Target, a DUF4163 domain-containing protein from the Bacteroidota/Chlorobiota group: MLRILTIILLLNGVCAFGQNVRIDTLHLPKGENSAQLPATDLKFPIIKTGNTTVEAMLNKDLKNRFTKNEFQDLPTDSTLLLWADNHIISLDFEVTYRKNGLLSLKISGEWCSAYCTSWTDYFTYSTSTGKYVSIDEIVDTTGKFREIVLADKSRQYEEQRQELKRMQLDKNSEVDEGTYNLALENYNDCDKSFELKTFALYPDHLEIIEKCYLPHVMQNLTPIIELKYKYKAIKKYLKMKN

Starting design, a 75-residue minibinder: GVSRETRHELLRLEYDLRKAGASEAEIVAALREALADDFDPDDPEDRRELADVIAQVLTPGDFPERREALRRLEQ

Folding the sequences together gives this model.
Amino acid sequence: MLRILTIILLLNGVCAFGQNVRIDTLHLPKGENSAQLPATDLKFPIIKTGNTTVEAMLNKDLKNRFTKNEFQDLPTDSTLLLWADNHIISLDFEVTYRKNGLLSLKISGEWCSAYCTSWTDYFTYSTSTGKYVSIDEIVDTTGKFREIVLADKSRQYEEQRQELKRMQLDKNSEVDEGTYNLALENYNDCDKSFELKTFALYPDHLEIIEKCYLPHVMQNLTPIIELKYKYKAIKKYLKMKN
Amino acid sequence: GVSRETRHELLRLEYDLRKAGASEAEIVAALREALADDFDPDDPEDRRELADVIAQVLTPGDFPERREALRRLEQ
Repeated sequence: MLRILTIILLLNGVCAFGQNVRIDTLHLPKGENSAQLPATDLKFPIIKTGNTTVEAMLNKDLKNRFTKNEFQDLPTDSTLLLWADNHIISLDFEVTYRKNGLLSLKISGEWCSAYCTSWTDYFTYSTSTGKYVSIDEIVDTTGKFREIVLADKSRQYEEQRQELKRMQLDKNSEVDEGTYNLALENYNDCDKSFELKTFALYPDHLEIIEKCYLPHVMQNLTPIIELKYKYKAIKKYLKMKN
Repeated sequence: GVSRETRHELLRLEYDLRKAGASEAEIVAALREALADDFDPDDPEDRRELADVIAQVLTPGDFPERREALRRLEQ
């Protein structure tokens, strides 16, 4: 009786070990000139898959993609110290999906000089292979789903152009004719150049990322484009189990 | 600062150069040249104000290129 229960517990423990993905946090070290602040807000994810080869591949690729290959031959901590310099004031991450051998996360930072700029980068990996996952591996991007996304994106850009026009006609707004024309030209360029590539997996939906950048002085006019698709609604286009 | 009309001209210049495929470094250099008569390079406050005006009209780009362009503004 007792010996049988012990064997069952040991077998269950072994089966569970290799299936858990854990996310550790790399904190950048405090410099000698840094204040003793409780939040060194520079946090970077370190992925633990239970397979040393897969972990090494995944974490190296993540570091290289995040830093645009600036320091390809250096370890992650050394790379981030060199890459960040003194102008990055925050860096954090969020795991948005961790299921069925897939890991999706976003990394957000803030960089300040004369102006502060926030950015967010999005990454999806196979936790079994350590390889980066493109949108083409998640969903069929060549057929009806593509048509749905393009139609949705175009409709939202038209709504944003109408809101921009309404702001231009408002006597109390800061949107004069010159500002309106330039913002409209940027909207049109972003709308035309949209690529179905950047995405994030969430527990119940796929998000396609569309960012239309404007000059810093015009950031309040940034168009709001949200492309979110519940897995149940797009099931026939999915290439992944979810 | 600069007049509203000057700012619109700088925004137009930035847009046209970006559409033409200029790097951020090339765009910053062109904006600095366009403002050459508006700011005294020997006055620290004018240098700071010049950097602020250029930063206002820049559009976000790739982070490594942006970091280098903004570092040059601070010199």

The site spanned a target helix bearing Leu182, Glu185, Asn186 and Asp189, a largely hydrophobic loop from Tyr213 to Met218, and an aromatic patch of Trp83, Trp111, Tyr115 and Trp119 bordered by Lys68 and Glu70. The binder's first helix lay against the target helix, the end of its third helix and the following loop met the hydrophobic loop, and its fourth helix reached the aromatic patch. All complexes described here were modeled, and all outcomes were predicted from them rather than measured.

The first variant, Q56S, shortened a glutamine in the binder's third helix that packed against and hydrogen bonded to target Tyr115, while its backbone paired with target His216 and Val217. The swap was predicted to be neutral, and the starting design remained the running best. Serine lost the hydrogen bond to Tyr115 but kept the packing and backbone pairing, and binder Asp62 gained a salt bridge to target Lys68. The glutamine amide therefore appeared dispensable.

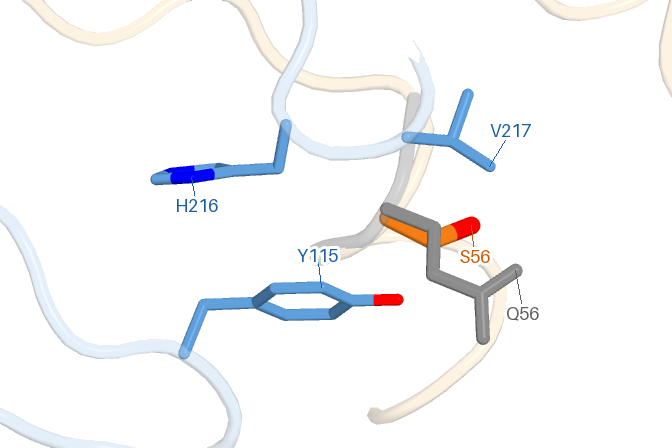
Q56S beside target Tyr115, His216 and Val217, with the old side chain in gray, the new one in orange and target residues in blue. Dashes in these pictures mark polar contacts in a single prediction; a bond that most other predictions lack is treated as absent in the text.

K19R exchanged one basic residue for another in the first helix, where binder Lys19 lay against target Asp189 and formed a salt bridge with it. This variant ranked about level with the running best and was not kept. Arginine preserved the salt bridge without the packing, suggesting that either positive side chain could serve.

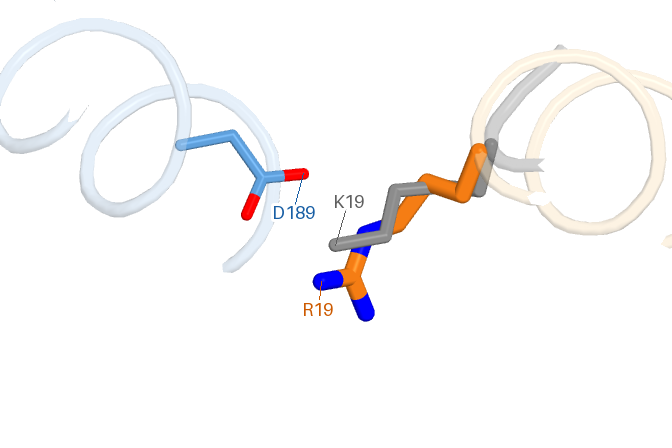
K19R shown with target Asp189.

R32A removed a long, charged side chain from the binder's second helix, at a position with no persistent target contact. It outperformed the starting design in silico and became the running best. Ala32 did not engage the target either, but the binder loop gained backbone hydrogen bonds from Gly61 to target Thr117 and from Asp62 to target Lys68. Asp62 also settled against target Trp119, while some packing elsewhere was lost. Alanine favors helices and may have helped through the binder's own fold, although no direct contact explained the gain.

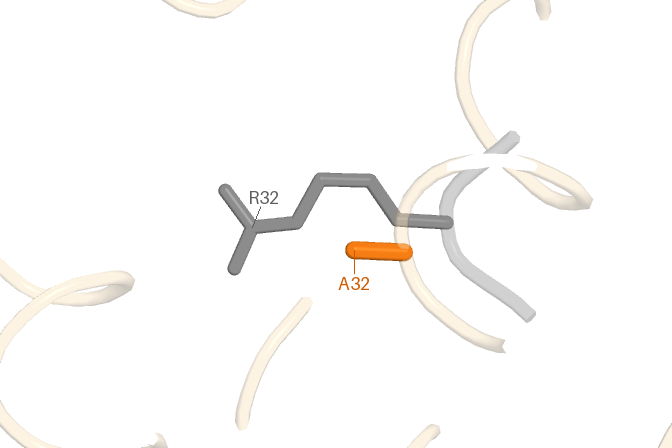
R32A, with no target residue near enough to be drawn.

With Ala32 carried forward, Y15K replaced a first-helix tyrosine that rested on target Leu182, Glu185 and Asn186 and hydrogen bonded to Asp189. The variant came out far behind in the prediction. Lysine formed a salt bridge with Asp189, hydrogen bonded to Asn186 and still lay against Glu185, but it no longer covered Leu182. A complementary charge was apparently a poor substitute for a broad aromatic ring across this helix.

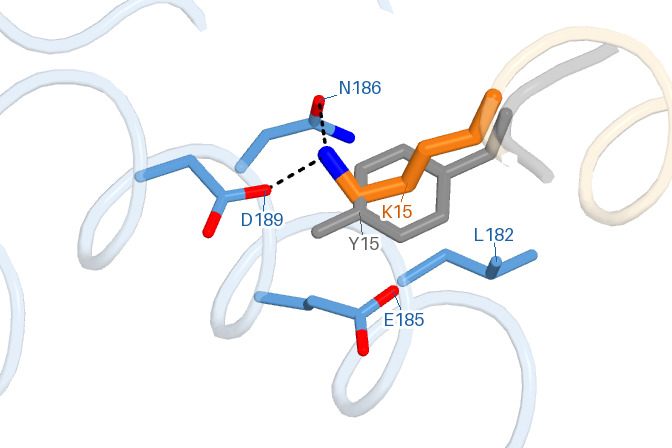
Y15K against target Leu182, Glu185, Asn186 and Asp189.

One turn earlier in the same helix, L11R put arginine in place of a leucine nestled among target Leu182, Pro215, Val217 and Met218. The swap was predicted to be severely damaging. No reliable placement of the binder emerged, so new contacts could not be assigned. The likely cause was the cost of burying a long, charged side chain in a nonpolar pocket.

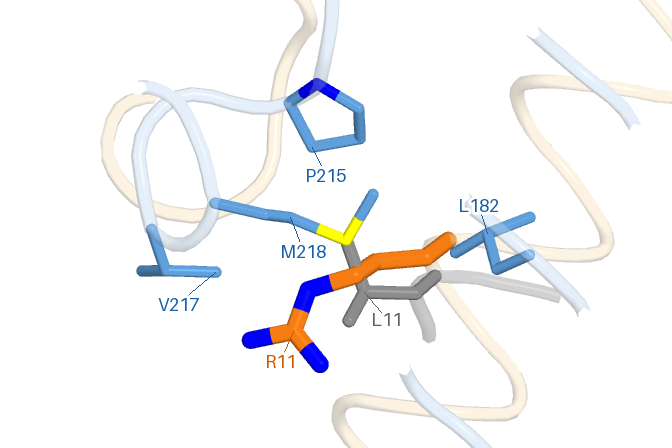
L11R with target Leu182, Pro215, Val217 and Met218.

R71E reversed a charge on the fourth helix. Binder Arg71 had formed a salt bridge with target Asp85 in the starting design, but had no consistent partner in the running best. The variant ranked far lower. Glutamate hydrogen bonded to target His87, while backbone hydrogen bonds from binder Ala55 and Leu58 to target His216, and from binder Gly61 to target Thr117, disappeared. A negative charge in the vicinity of Asp85 may have shifted the binder.

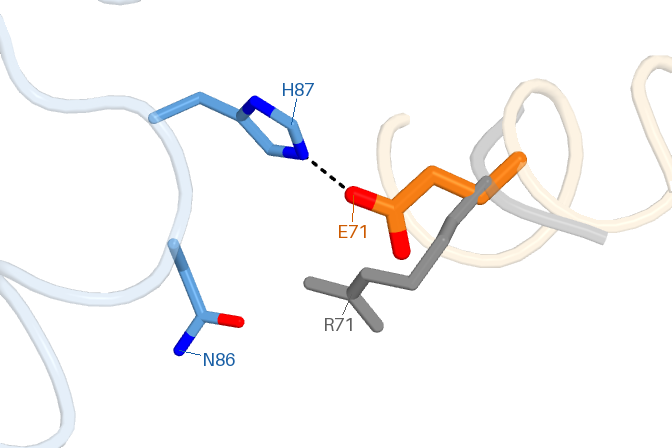
R71E near target Asn86 and His87.

In the binder loop, L58V altered a leucine that engaged target His216 through backbone hydrogen bonds. This variant underperformed in silico by a wide margin. Valine only grazed target Pro215 and His216, and binder Ala55 lost its contacts with target Tyr115 and His216, although binder Pro60 gained some packing. Because valine branches right next to the main chain, it may have disfavored the conformation needed for backbone pairing.

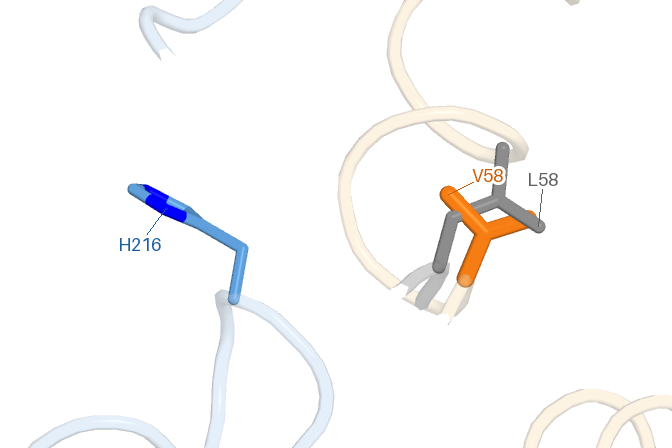
L58V alongside target His216.

E74Y introduced an aromatic ring near the binder's C terminus, where Glu74 hydrogen bonded to target Ser113. It was predicted to be strongly deleterious. Tyrosine made only glancing contact with target Ser113 and Ala114, and the bond between binder Gly61 and target Thr117 was lost. The bulky ring probably found no surface to settle on at this edge of the site.

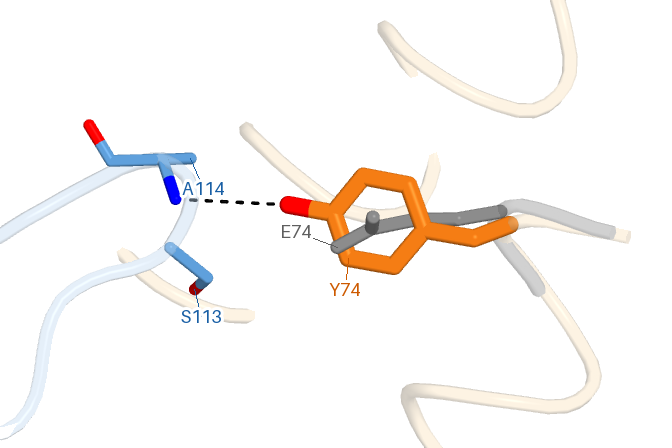
E74Y next to target Ser113 and Ala114.

P60T replaced the binder loop's proline, which sat against target Tyr213 and His216. The prediction placed it far behind the running best. Threonine hydrogen bonded to the backbone of target Leu214 and contacted target His216 and Gln219, but binder Gly61 and Asp62 lost their backbone bonds to target Thr117 and Lys68, respectively. Proline's rigid ring had probably held the loop in a shape that served its neighbors, a role the new local bonds could not replace.

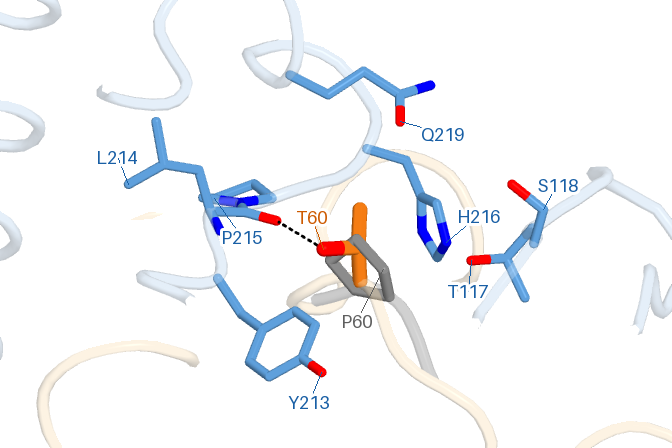
P60T among target Thr117, Ser118, Tyr213, Leu214, Pro215, His216 and Gln219.

D62P added a proline to that loop, replacing an aspartate that hydrogen bonded to target Trp83, lay against target Trp119 and bonded through its backbone to target Lys68. The variant ranked lower. Pro62 held no lasting target contact, and several binder contacts with target His216 fell away despite new packing by binder Pro60 and Phe63. Proline lacks a polar side chain and restricts the backbone, and either property could have been responsible.

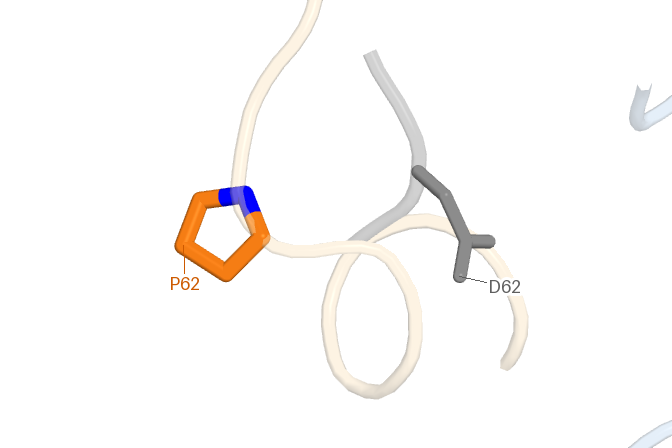
D62P, with the old binder laid onto the new pose and no target residue close enough to be drawn.

R67H shortened a fourth-helix arginine that formed a salt bridge with target Glu70 and leaned on target Asn86 and Trp111. This swap was predicted to be highly damaging. Histidine retained only the Trp111 contact, and although binder Phe63 gained packing in the aromatic patch, backbone bonds to target His216 were lost. Being shorter and mostly uncharged, histidine probably could not both cover the tryptophan and pair with the glutamate.

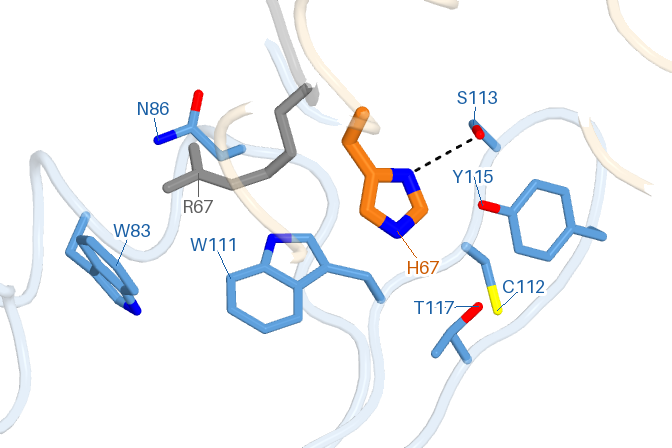
R67H with target Trp83, Asn86, Trp111, Cys112, Ser113, Tyr115 and Thr117.

H8Y enlarged a first-helix ring that rested against target Gly178. The variant underperformed the running best in silico. Tyrosine touched the same glycine, and the only loss was the distant bond from binder Gly61 to target Thr117. The local contacts did not explain the result.

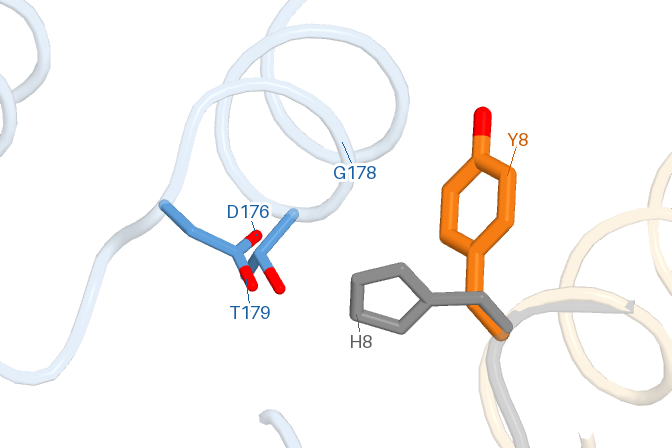
H8Y beside target Asp176, Gly178 and Thr179.

R71H returned to binder Arg71, which still lacked a stable target partner. It came out behind in the prediction, though less markedly than R71E. Histidine packed against target His87, with no other change in contacts. Both swaps removed a positive charge, and reversing it cost more, consistent with a longer-range electrostatic role for the arginine.

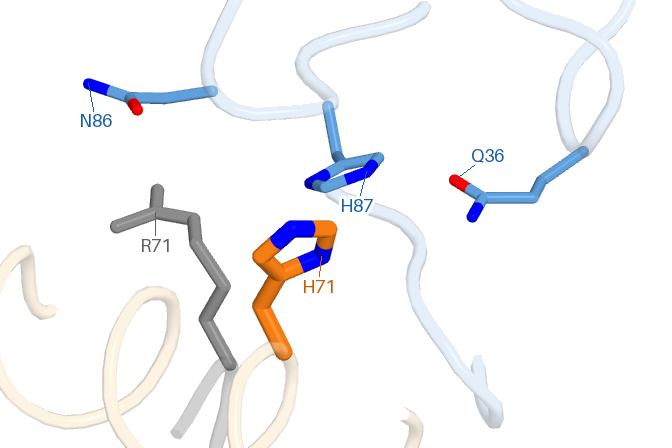
R71H near target Gln36, Asn86 and His87.

L58M placed an unbranched side chain at binder Leu58, the loop residue whose backbone hydrogen bonded to target His216. The swap was predicted to be beneficial, and the design carrying R32A and L58M became the running best. Methionine kept the same backbone bonds and added no contact, so the interface offered no direct explanation. Taken with L58V, the result suggested that a flexible side chain, without branching near the main chain, let the loop adopt its pairing geometry more easily.

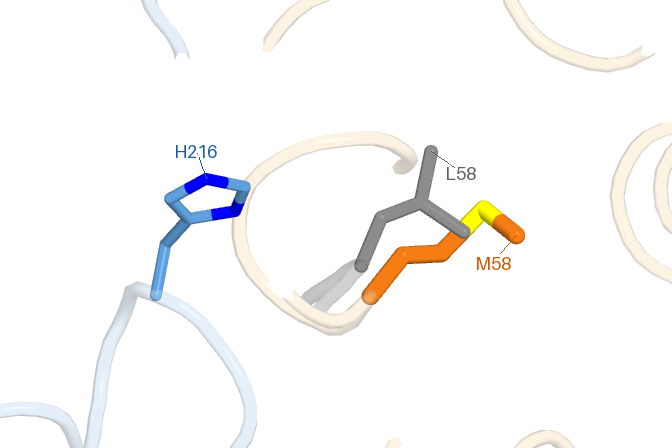
L58M shown with target His216.

On this new background, Q56I replaced the binder glutamine whose backbone paired with target His216 and Val217. The variant ranked far lower, and its modeled position on the target was too uncertain for contacts to be read. Since serine had been tolerated here in the starting design, loss of the amide was an unlikely cause. More plausibly, isoleucine's branched bulk crowded the closely paired backbones or distorted the end of the helix.

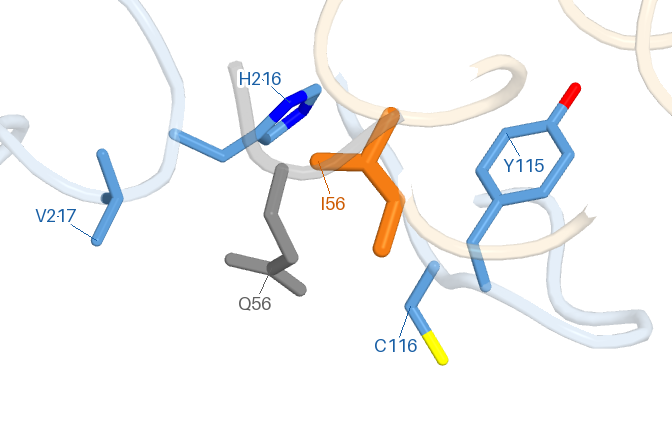
Q56I laid onto the earlier design's pose, with target Tyr115, Cys116, His216 and Val217.

L70Y substituted tyrosine for a fourth-helix leucine in contact with target Tyr115. It fell far behind in the prediction. The new ring packed against target Trp111 and Tyr115 and hydrogen bonded to the latter, and binder Phe63 and Arg67 also gained contacts. However, binder Gly61, Asp62 and Pro64 lost contacts with target Thr117, Trp119 and Glu70, respectively. The larger residue may have improved its own fit by displacing the adjoining loop.

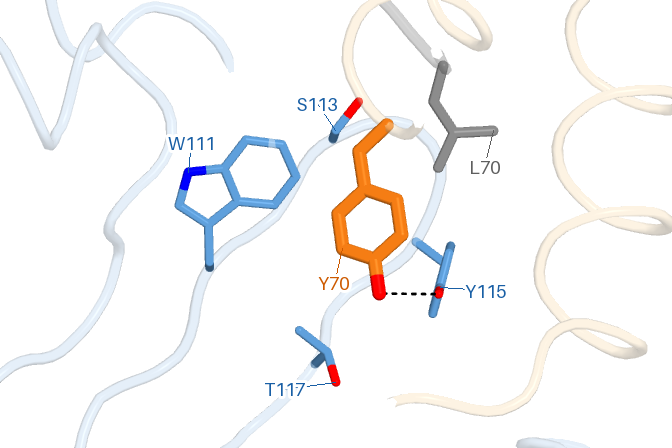
L70Y among target Trp111, Ser113, Tyr115 and Thr117.

E74L removed the charge of binder Glu74, which in the running best now lay against target Ala114. The swap was predicted to be tolerated, without a clear gain, and was not carried forward. Leucine made the same contact with Ala114. The acid thus seemed unnecessary, pointing to tyrosine's size or shape as the problem in E74Y, although the two swaps were made on different backgrounds.

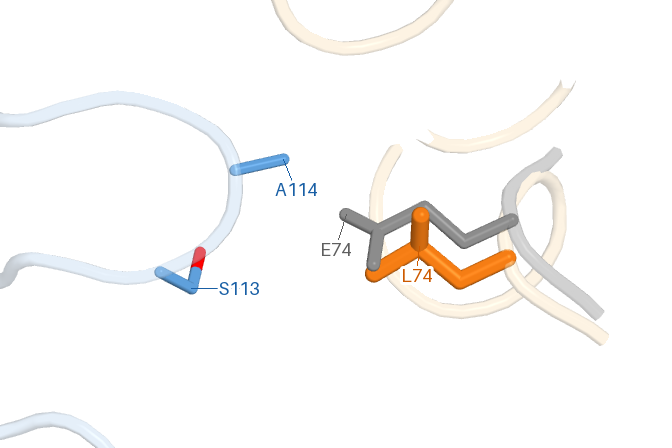
E74L next to target Ser113 and Ala114.

The best design overall carried R32A and L58M, ranked far higher than the starting design and had a confidently predicted interface. Its sequence was: GVSRETRHELLRLEYDLRKAGASEAEIVAALAEALADDFDPDDPEDRRELADVIAQVMTPGDFPERREALRRLEQ

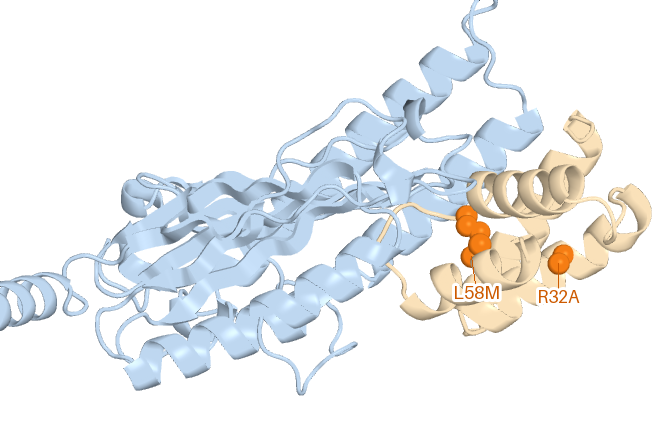
The whole final complex, with the target in pale blue, the binder in pale orange and the side chains changed by R32A and L58M as orange spheres.

Against this target, the predictions favored a first helix with an aliphatic residue at binder position 11, filling the pocket of target Leu182, Pro215, Val217 and Met218, and tyrosine at position 15 lying across the target helix. Either lysine or arginine at position 19 suited target Asp189, while histidine was preferred to tyrosine at position 8. On the binder's fourth helix, they favored a long, positive side chain at position 67 to span target Glu70 and Trp111, leucine at position 70 against target Tyr115, and arginine at position 71.

Between these helices, the predictions favored preserving the binder's backbone hydrogen bonds to target His216, Val217 and Thr117. The preferred binder residues were glutamine or serine at position 56, methionine at 58, proline at 60 and aspartate at 62, supported by alanine at 32 away from the interface. They disfavored a charge in place of Leu11 or Tyr15, branching next to the backbone at 56 or 58, proline at 62, loss of positive charge at 67 or 71, and bulky tyrosine at 70 or 74. New side-chain contacts were not predicted to pay off when they came at the expense of the loop's existing backbone bonds.